User: The target is an AcrR family transcriptional regulator from Actinomycetes.

Its sequence: MAESMNRADARRNRVRIVDAARAAFSDHGLEVSAAAVARHAGVGTATLYRHFPTRSDLIDAVFGHEIEHCLAILADAARTSDPWRGLGKALDAVVELELAAPGLASLITTSDRSAPLLEGFDRHVRQDLERLAARVRDTREARPDLTSGDIALLLTGVRAIAVGGGPHIRARCRRYITLITEGLRRHP

The starting minibinder: MSEDEARRLRRIASSAEDALAYAEEAGDREIAERARRLLEAVERGERTPNELARELYRIITEYRRRRR

Predicted structure:
Amino acid sequence: MAESMNRADARRNRVRIVDAARAAFSDHGLEVSAAAVARHAGVGTATLYRHFPTRSDLIDAVFGHEIEHCLAILADAARTSDPWRGLGKALDAVVELELAAPGLASLITTSDRSAPLLEGFDRHVRQDLERLAARVRDTREARPDLTSGDIALLLTGVRAIAVGGGPHIRARCRRYITLITEGLRRHP
Amino acid sequence: MSEDEARRLRRIASSAEDALAYAEEAGDREIAERARRLLEAVERGERTPNELARELYRIITEYRRRRR
């Protein structure tokens, strides 16, 4: 009984911290201080660190489901029957991840020192990008020098367009994706 | 099961536990049952992380919509 109530109390505190962190990260990016998150959650910093020893732990708890969803979309994109449509879906998934919080998509496009890689995340993305690049080249509709590094550059560029958000951001990103993917095609 | 797959399953399970806590606090039996089923699926190891991630996303998107 007492142990069960203690677990329930701890989970309620965890949920409050996650909610506060989500709001703070979404508004101000992943560099928001632990002190600011604790303040928004109405908990002490010691309580926050007990639940989330590192910033990475907190980011994973707050955005883990968005990250995992993006990984699932990238895996599907790497295996679609039309690799051009797959590429568009991959780029759009990165846009949606960045729109969840400024800087969030950097967890899948680069290994940034400010947000240490979630375990295994970078490798999944790299493998899927390599698959996608190979499949796009195999259509023989793409420029022959296309590499997985080029696809990583496109993901980085899409993330940069998505920064800042705004009411027209999805239309701008869609337009960018259209233009960039046309640029990959072999032209006479 | 690979080490990367295990990590992803742990991430998914952690988010599902949070979703369950939200649903129980709100009295939302439908979301709570879906979250419990997802956690059971993680325990059984019969689904891929990608399949589980898609269901988790649907659960969380739905409970956030209901909280508004």
């Amino acid at each position: 009984m007492a142990e069960s109530m203690n677990r329930a109390d701890a989970r309620r505190n965890r949920v409050r911290i996650v909610d506060a962190a989500r709001a703070a990260f979404s508004d101000h990016g992943l560099e928001v201080s632990a002190a600011a998150v604790a303040r928004h959650a109405g908990v002490g910093t010691a309580t926050l660190y007990r639940h989330f020893p590192t910033r990475s732990d907190l980011i994973d708890a707050v955005f883990g489901h968005e990250i995992e969803h993006c990984l699932a979309i990238l895996a599907d994109a790497a295996r679609t029957s039309d690799p051009w449509r797959g590429l568009g879906k991959a780029l759009d998934a990165v846009v949606e991840l960045e729109l969840a919080a400024p800087g969030l998509a950097s967890l899948i496009t680069t290994s940034d020192r400010s947000a240490p890689l979630l375990e295994g995340f970078d490798r999944h993305v790299r493998q899927d990008l390599e698959r996608l690049a190979a499949r796009v080249r195999d259509t023989r509709e793409a420029r022959p020098d296309l590499t997985s590094g080029d696809i990583a550059l496109l993901l980085t560029g899409v993330r940069a367009i998505a920064v800042g958000g705004g009411p027209h951001i999805r239309a701008r990103c869609r337009r960018y994706i259209t233009l960039i993917t046309e640029g990959l095609r072999r032209h006479p | 099961m690979s080490e990367d797959e295990a990590r992803r399953l742990r991430r998914i399970a952690s988010s599902a536990e949070d979703a369950l806590a939200y649903a129980e606090e709100a009295g939302d039996r439908e979301i709570a049952e879906r979250a419990r089923r997802l956690l059971e699926a993680v325990e059984r190891g019969e689904r891929t992380p990608n399949e589980l991630a898609r269901e988790l996303y649907r659960i969380i998107t739905e409970y956030r919509r209901r909280r508004r």

Where does the binder sit?

Model: On a mostly helical surface. Binder helix 1 runs from the target's acidic Asp60 and Glu68 to a patch where Arg11 and Arg14 adjoin Val15 and Val18. Helix 3 lies over target His65 and His69. All structures and outcomes here are computed predictions, not laboratory measurements.

User: What happens if the binder changes arginine 7 to lysine and arginine 64 to glutamine?

Model: The pair is predicted to be tolerated, ranking about level, so the start remains the working design. Position 7 leaves target Glu119, and position 64 gives up target His65 and Glu66. Both also escape nearby target arginines, which may offset those losses.

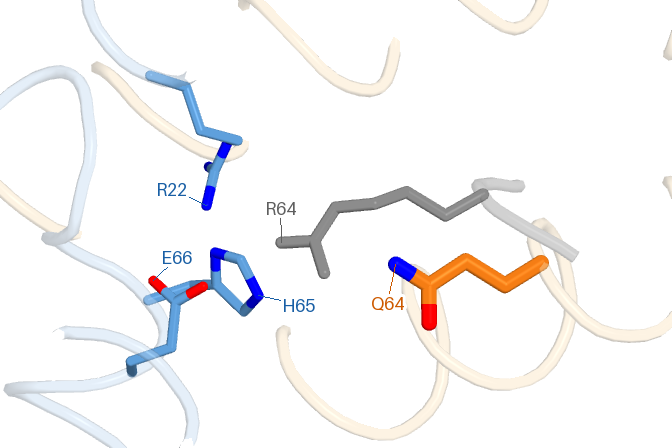
Arginine 64 to glutamine, with the old side chain gray, the new orange, and target Arg22, His65 and Glu66 blue. In every panel, a dashed line is a polar contact in that particular model; only those that persist from model to model count as bonds in the text.

User: Aspartate 18 to serine, alanine 53 to serine, tyrosine 57 to leucine and arginine 64 to tyrosine?

Model: This mutant ranks far lower. The original residues meet target Arg14, Glu68, His69 and Glu66, respectively, but their replacements cannot be placed reliably, leaving the cause open.

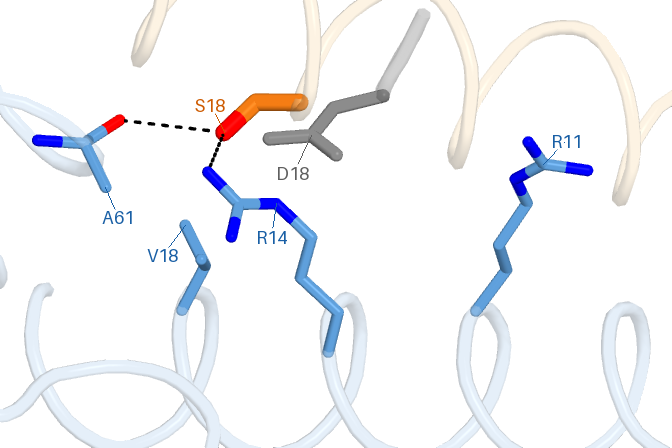
Aspartate 18 to serine, with target Arg11, Arg14, Val18 and Ala61.

User: Tyrosine 22 to glutamine with tyrosine 57 to lysine?

Model: A large predicted loss. Binder Tyr22 covers target Val15 and hydrogen-bonds to Asp19, while binder Tyr57 rests against the target histidines. No dependable arrangement emerges without these rings, perhaps because flexible polar chains replace their broad surfaces poorly.

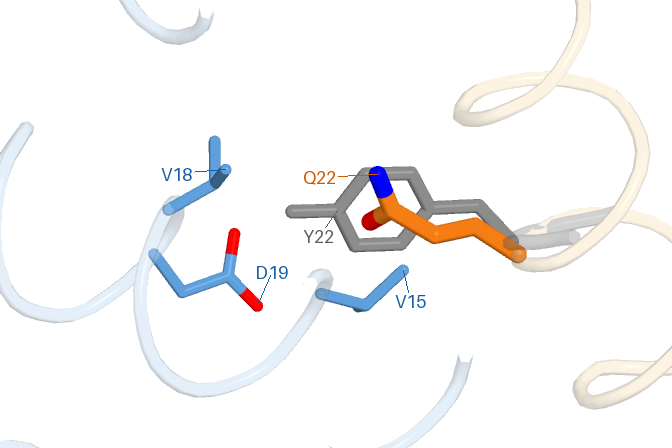
Tyrosine 22 to glutamine, overlaid on the earlier pose, with target Val15, Val18 and Asp19.

User: Serine 15 to isoleucine, glutamate 17 to lysine, aspartate 18 to serine and tyrosine 57 to serine?

Model: Together they are predicted to diminish binding sharply. Binder Ile15 reaches target Gly64 and His65, and the serines hydrogen-bond to target Arg14 and His69. However, salt bridges to target Arg11 and Arg14 disappear, which probably costs more.

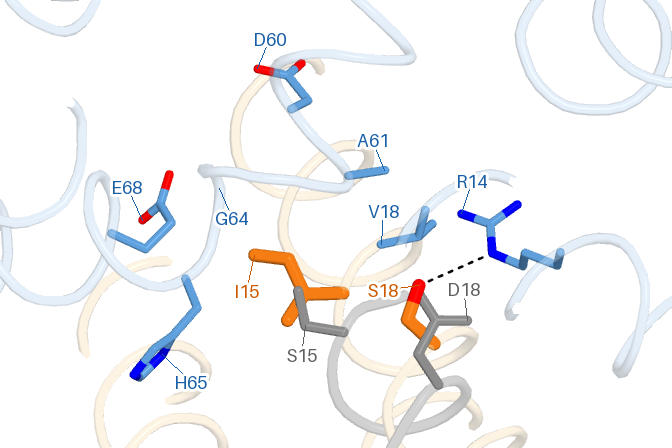
Aspartate 18 to serine and serine 15 to isoleucine, with target Arg14, Gly64 and His65.

User: Serine 14 to aspartate, aspartate 18 to serine, aspartate 28 to arginine and asparagine 50 to aspartate?

Model: These rank far lower. Originally, binder Ser14 and Asp18 hold target Arg14, binder Asn50 touches target Ala72, and binder Asp28 has no steady partner. The mutant's placement is too uncertain to explain the drop.

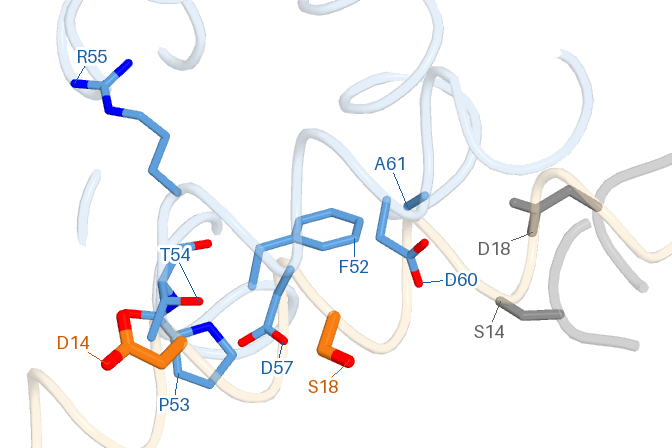
Aspartate 18 to serine and serine 14 to aspartate, overlaid on the earlier pose, with target Asp57, Asp60 and Ala61.

User: Alanine 21 to glutamate?

Model: A predicted gain, and it enters the working design. Alanine touches only target Arg11, whereas glutamate also reaches Val15. No salt bridge appears, so length may matter more than charge.

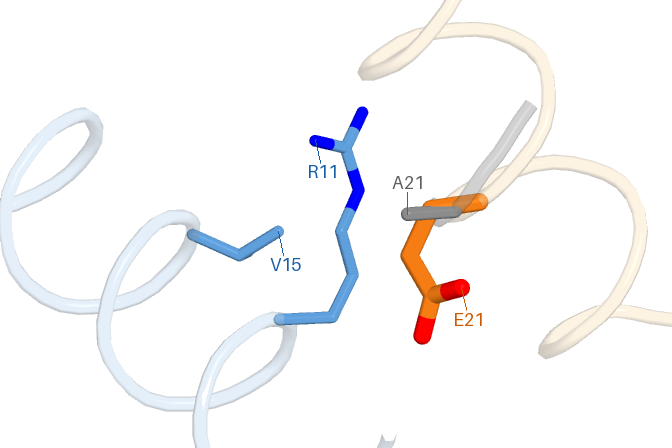
Alanine 21 to glutamate, with target Arg11 and Val15.

User: Glutamate 21 to isoleucine with tyrosine 57 to histidine?

Model: This is predicted to boost binding, and both carry forward. Binder Ile21 keeps target Arg11 and Val15, offering the valine a nonpolar neighbour. Binder Tyr57 by now touches only target His69, whereas histidine lies against and hydrogen-bonds to both His65 and His69. Either mutation could be responsible.

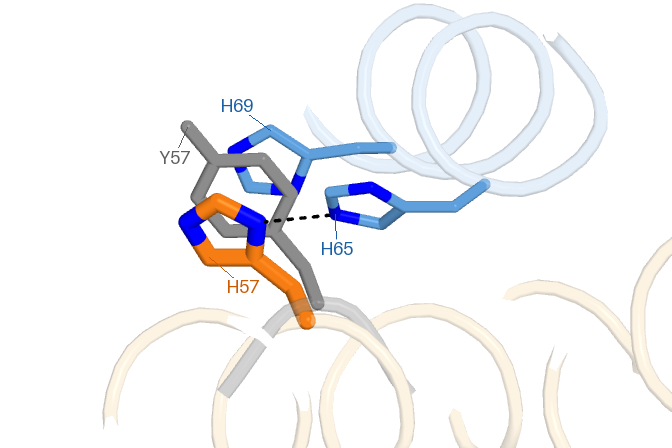
Tyrosine 57 to histidine, with target His65 and His69.

User: Arginine 11 to isoleucine with isoleucine 60 to glutamine?

Model: They are predicted to destabilize the complex severely. Binder Arg11 bridges target Asp60 and Glu68, and binder Ile60 leans on target His65. The mutant docks differently, with its Ile11 by target Leu30 and its Gln60 by target Thr54, suggesting a lost anchor.

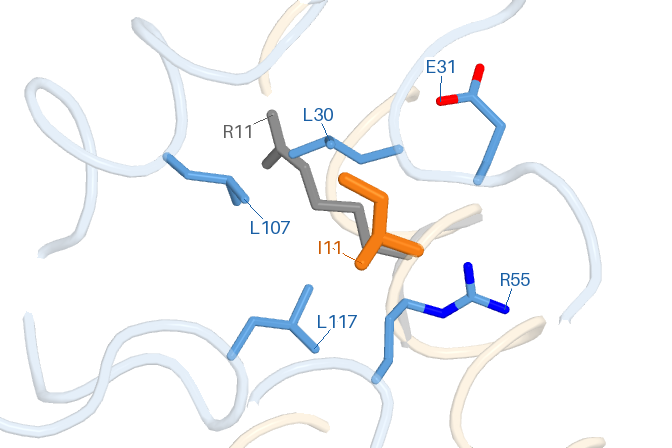
Arginine 11 to isoleucine, the old binder overlaid on the new pose, with target Leu30, Glu31 and Leu117.

User: Serine 15 to leucine, tyrosine 22 to glutamate, asparagine 50 to aspartate and histidine 57 to threonine?

Model: The mutant ranks far lower. Binder Leu15 and Thr57 still touch the target but lack their predecessors' hydrogen bonds, and binder Asp50 only grazes target Ala72. Position 22 trades a hydrogen bond with target Asp19 for likely charge repulsion.

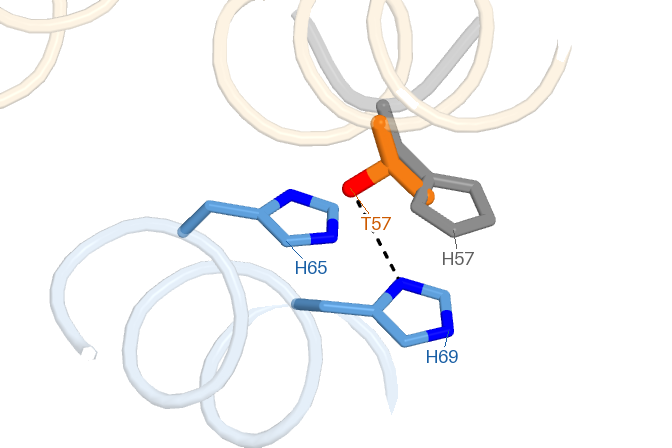
Histidine 57 to threonine, with target His65 and His69.

User: Aspartate 4 to tyrosine with arginine 8 to lysine?

Model: That is predicted to be very damaging. Position 4 exchanges a salt bridge to target Arg123 for contact with His124. The shorter lysine still pairs with target Glu68 but misses Leu71, so preserving charge need not preserve packing.

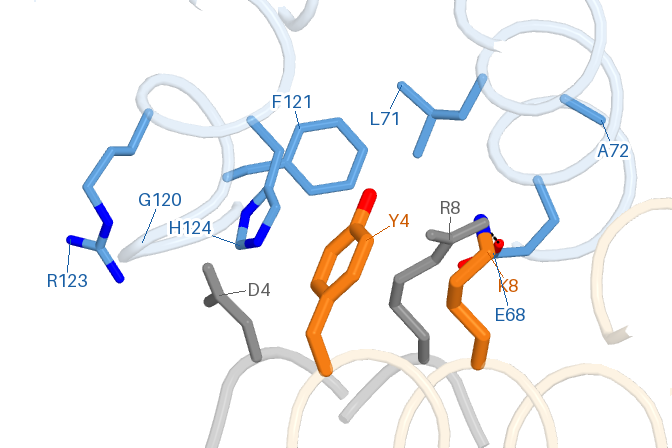
Arginine 8 to lysine and aspartate 4 to tyrosine, with target Glu68, Leu71, Arg123 and His124.

User: Serine 14 to glutamate, serine 15 to glutamine, glutamate 17 to tryptophan and glutamate 25 to tryptophan?

Model: A steep predicted loss. The serines hydrogen-bond to target Arg14 and the His65 backbone, and the original glutamates pair with target Arg11 and Arg12. Crowding by larger side chains is plausible, but there is no trustworthy pose to confirm it.

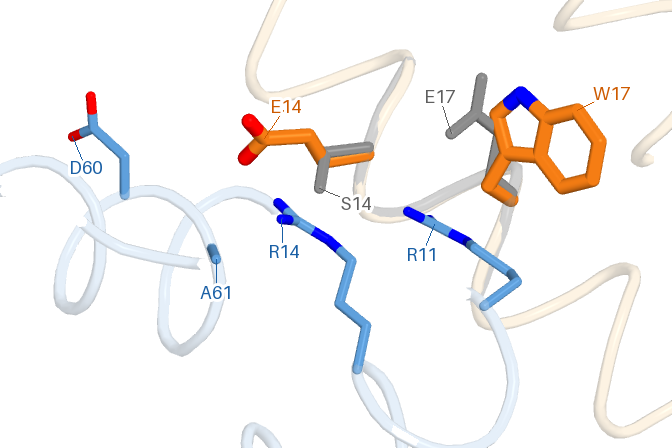
Glutamate 17 to tryptophan and serine 14 to glutamate, overlaid on the earlier pose, with target Arg11, Arg14 and Asp60.

User: Arginine 11 to asparagine?

Model: This alone is predicted to diminish binding greatly. The binder's arginine stretches across target Gly64 and Ile67 while pairing with Asp60 and Glu68. Short, neutral asparagine merely brushes target Glu68 and Leu117, and hydrogen bonds elsewhere vanish. Reach and charge here appear to steady the wider interface.

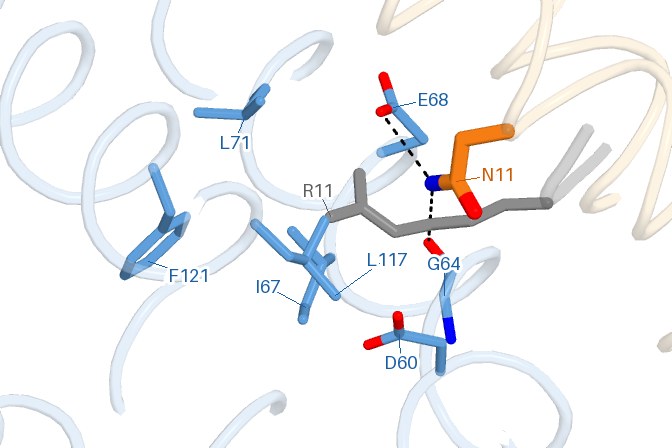
Arginine 11 to asparagine, with target Asp60, Gly64, Ile67 and Glu68.

User: Arginine 7 to asparagine, arginine 11 to tryptophan, aspartate 18 to leucine and arginine 64 to lysine?

Model: This combination ranks far lower. The arginines' salt bridges to target Asp60, Glu68 and Glu66 go, and the binder shifts, bringing its Trp11 and Leu18 against target Tyr49. The new packing apparently cannot compensate.

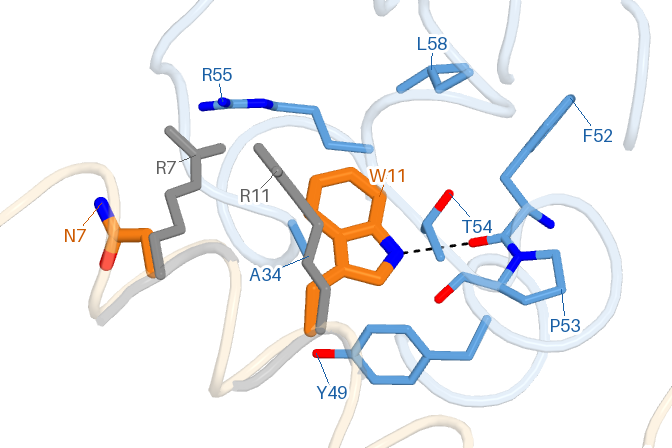
Arginine 11 to tryptophan and arginine 7 to asparagine, the old binder overlaid on the new pose, with target Tyr49, Thr54 and Arg55.

User: Serine 15 to alanine, aspartate 18 to isoleucine, glutamate 25 to leucine and glutamate 46 to aspartate?

Model: They are predicted to stabilize the complex, and all join the working design. Binder Asp18 by now only skims the surface, whereas isoleucine nestles against target Arg14, Val18 and Ala61. Position 15 swaps a hydrogen bond to the target His65 backbone for a fit against Gly64. Position 25 loses its salt bridge to target Arg12, and loop position 46 stays unengaged. Better nonpolar packing is a plausible explanation, though no mutation is isolated.

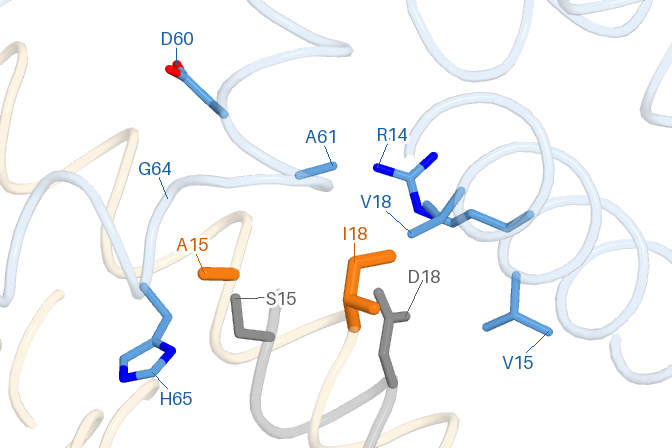
Aspartate 18 to isoleucine and serine 15 to alanine, with target Arg14, Val18, Ala61 and Gly64.

User: Serine 2 to arginine with arginine 7 to glutamine?

Model: A large predicted loss. Position 2 loses its faint touch on target Arg123, position 7 loses its salt bridge to target Asp60, and the binder shifts. That bridge is absent from the starting design, which may explain why lysine is tolerated there, although the added arginine could also contribute.

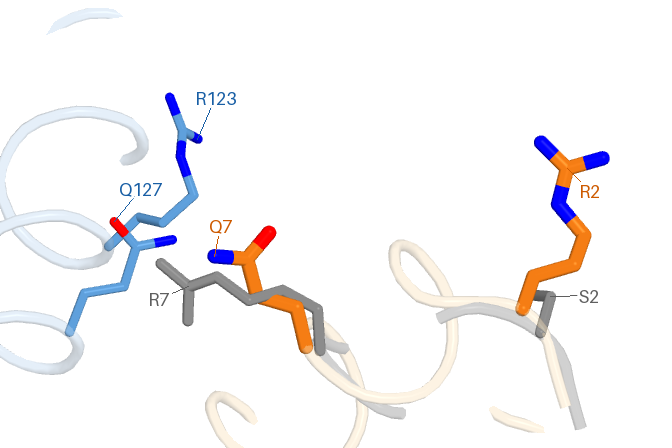
Arginine 7 to glutamine and serine 2 to arginine, the old binder overlaid on the new pose, with target Arg123 and Gln127.

User: Which design ranks highest overall?

Model: The one carrying Ala15, Ile18, Ile21, Leu25, Asp46 and His57. It ranks far higher than the start, with a confidently predicted interface.

Its sequence: MSEDEARRLRRIASAAEIALIYAELAGDREIAERARRLLEAVERGDRTPNELARELHRIITEYRRRRR

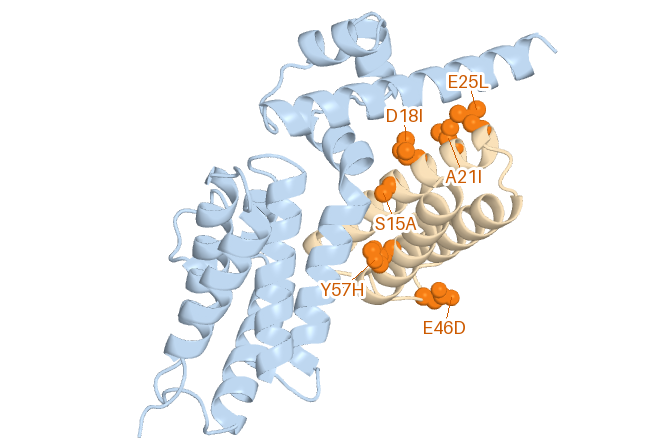
The final complex, target pale blue and binder pale orange, with side chains that differ from the start as orange spheres.

User: What does this target want from a binder?

Model: The predictions most clearly favor arginine at binder position 11, spanning target Asp60 and Glu68, with binder Arg7 and Arg8 engaging the same acids. Further along helix 1, they favor small residues at 14 and 15, an acid at 17 facing the target's arginines, isoleucines at 18 and 21 over its valines, and tyrosine at 22 beside target Asp19. On helix 3, they favor histidine at 57 against target His65 and His69, with binder Leu56 and Ile60 supplying nonpolar contact.

They disfavor replacing binder Arg11, enlarging positions 14 and 15, putting an acid beside target Asp19, and removing the ring at binder position 57. Only positions 11 and 21 are changed alone, so the other preferences are inferred from combined mutations and modelled contacts.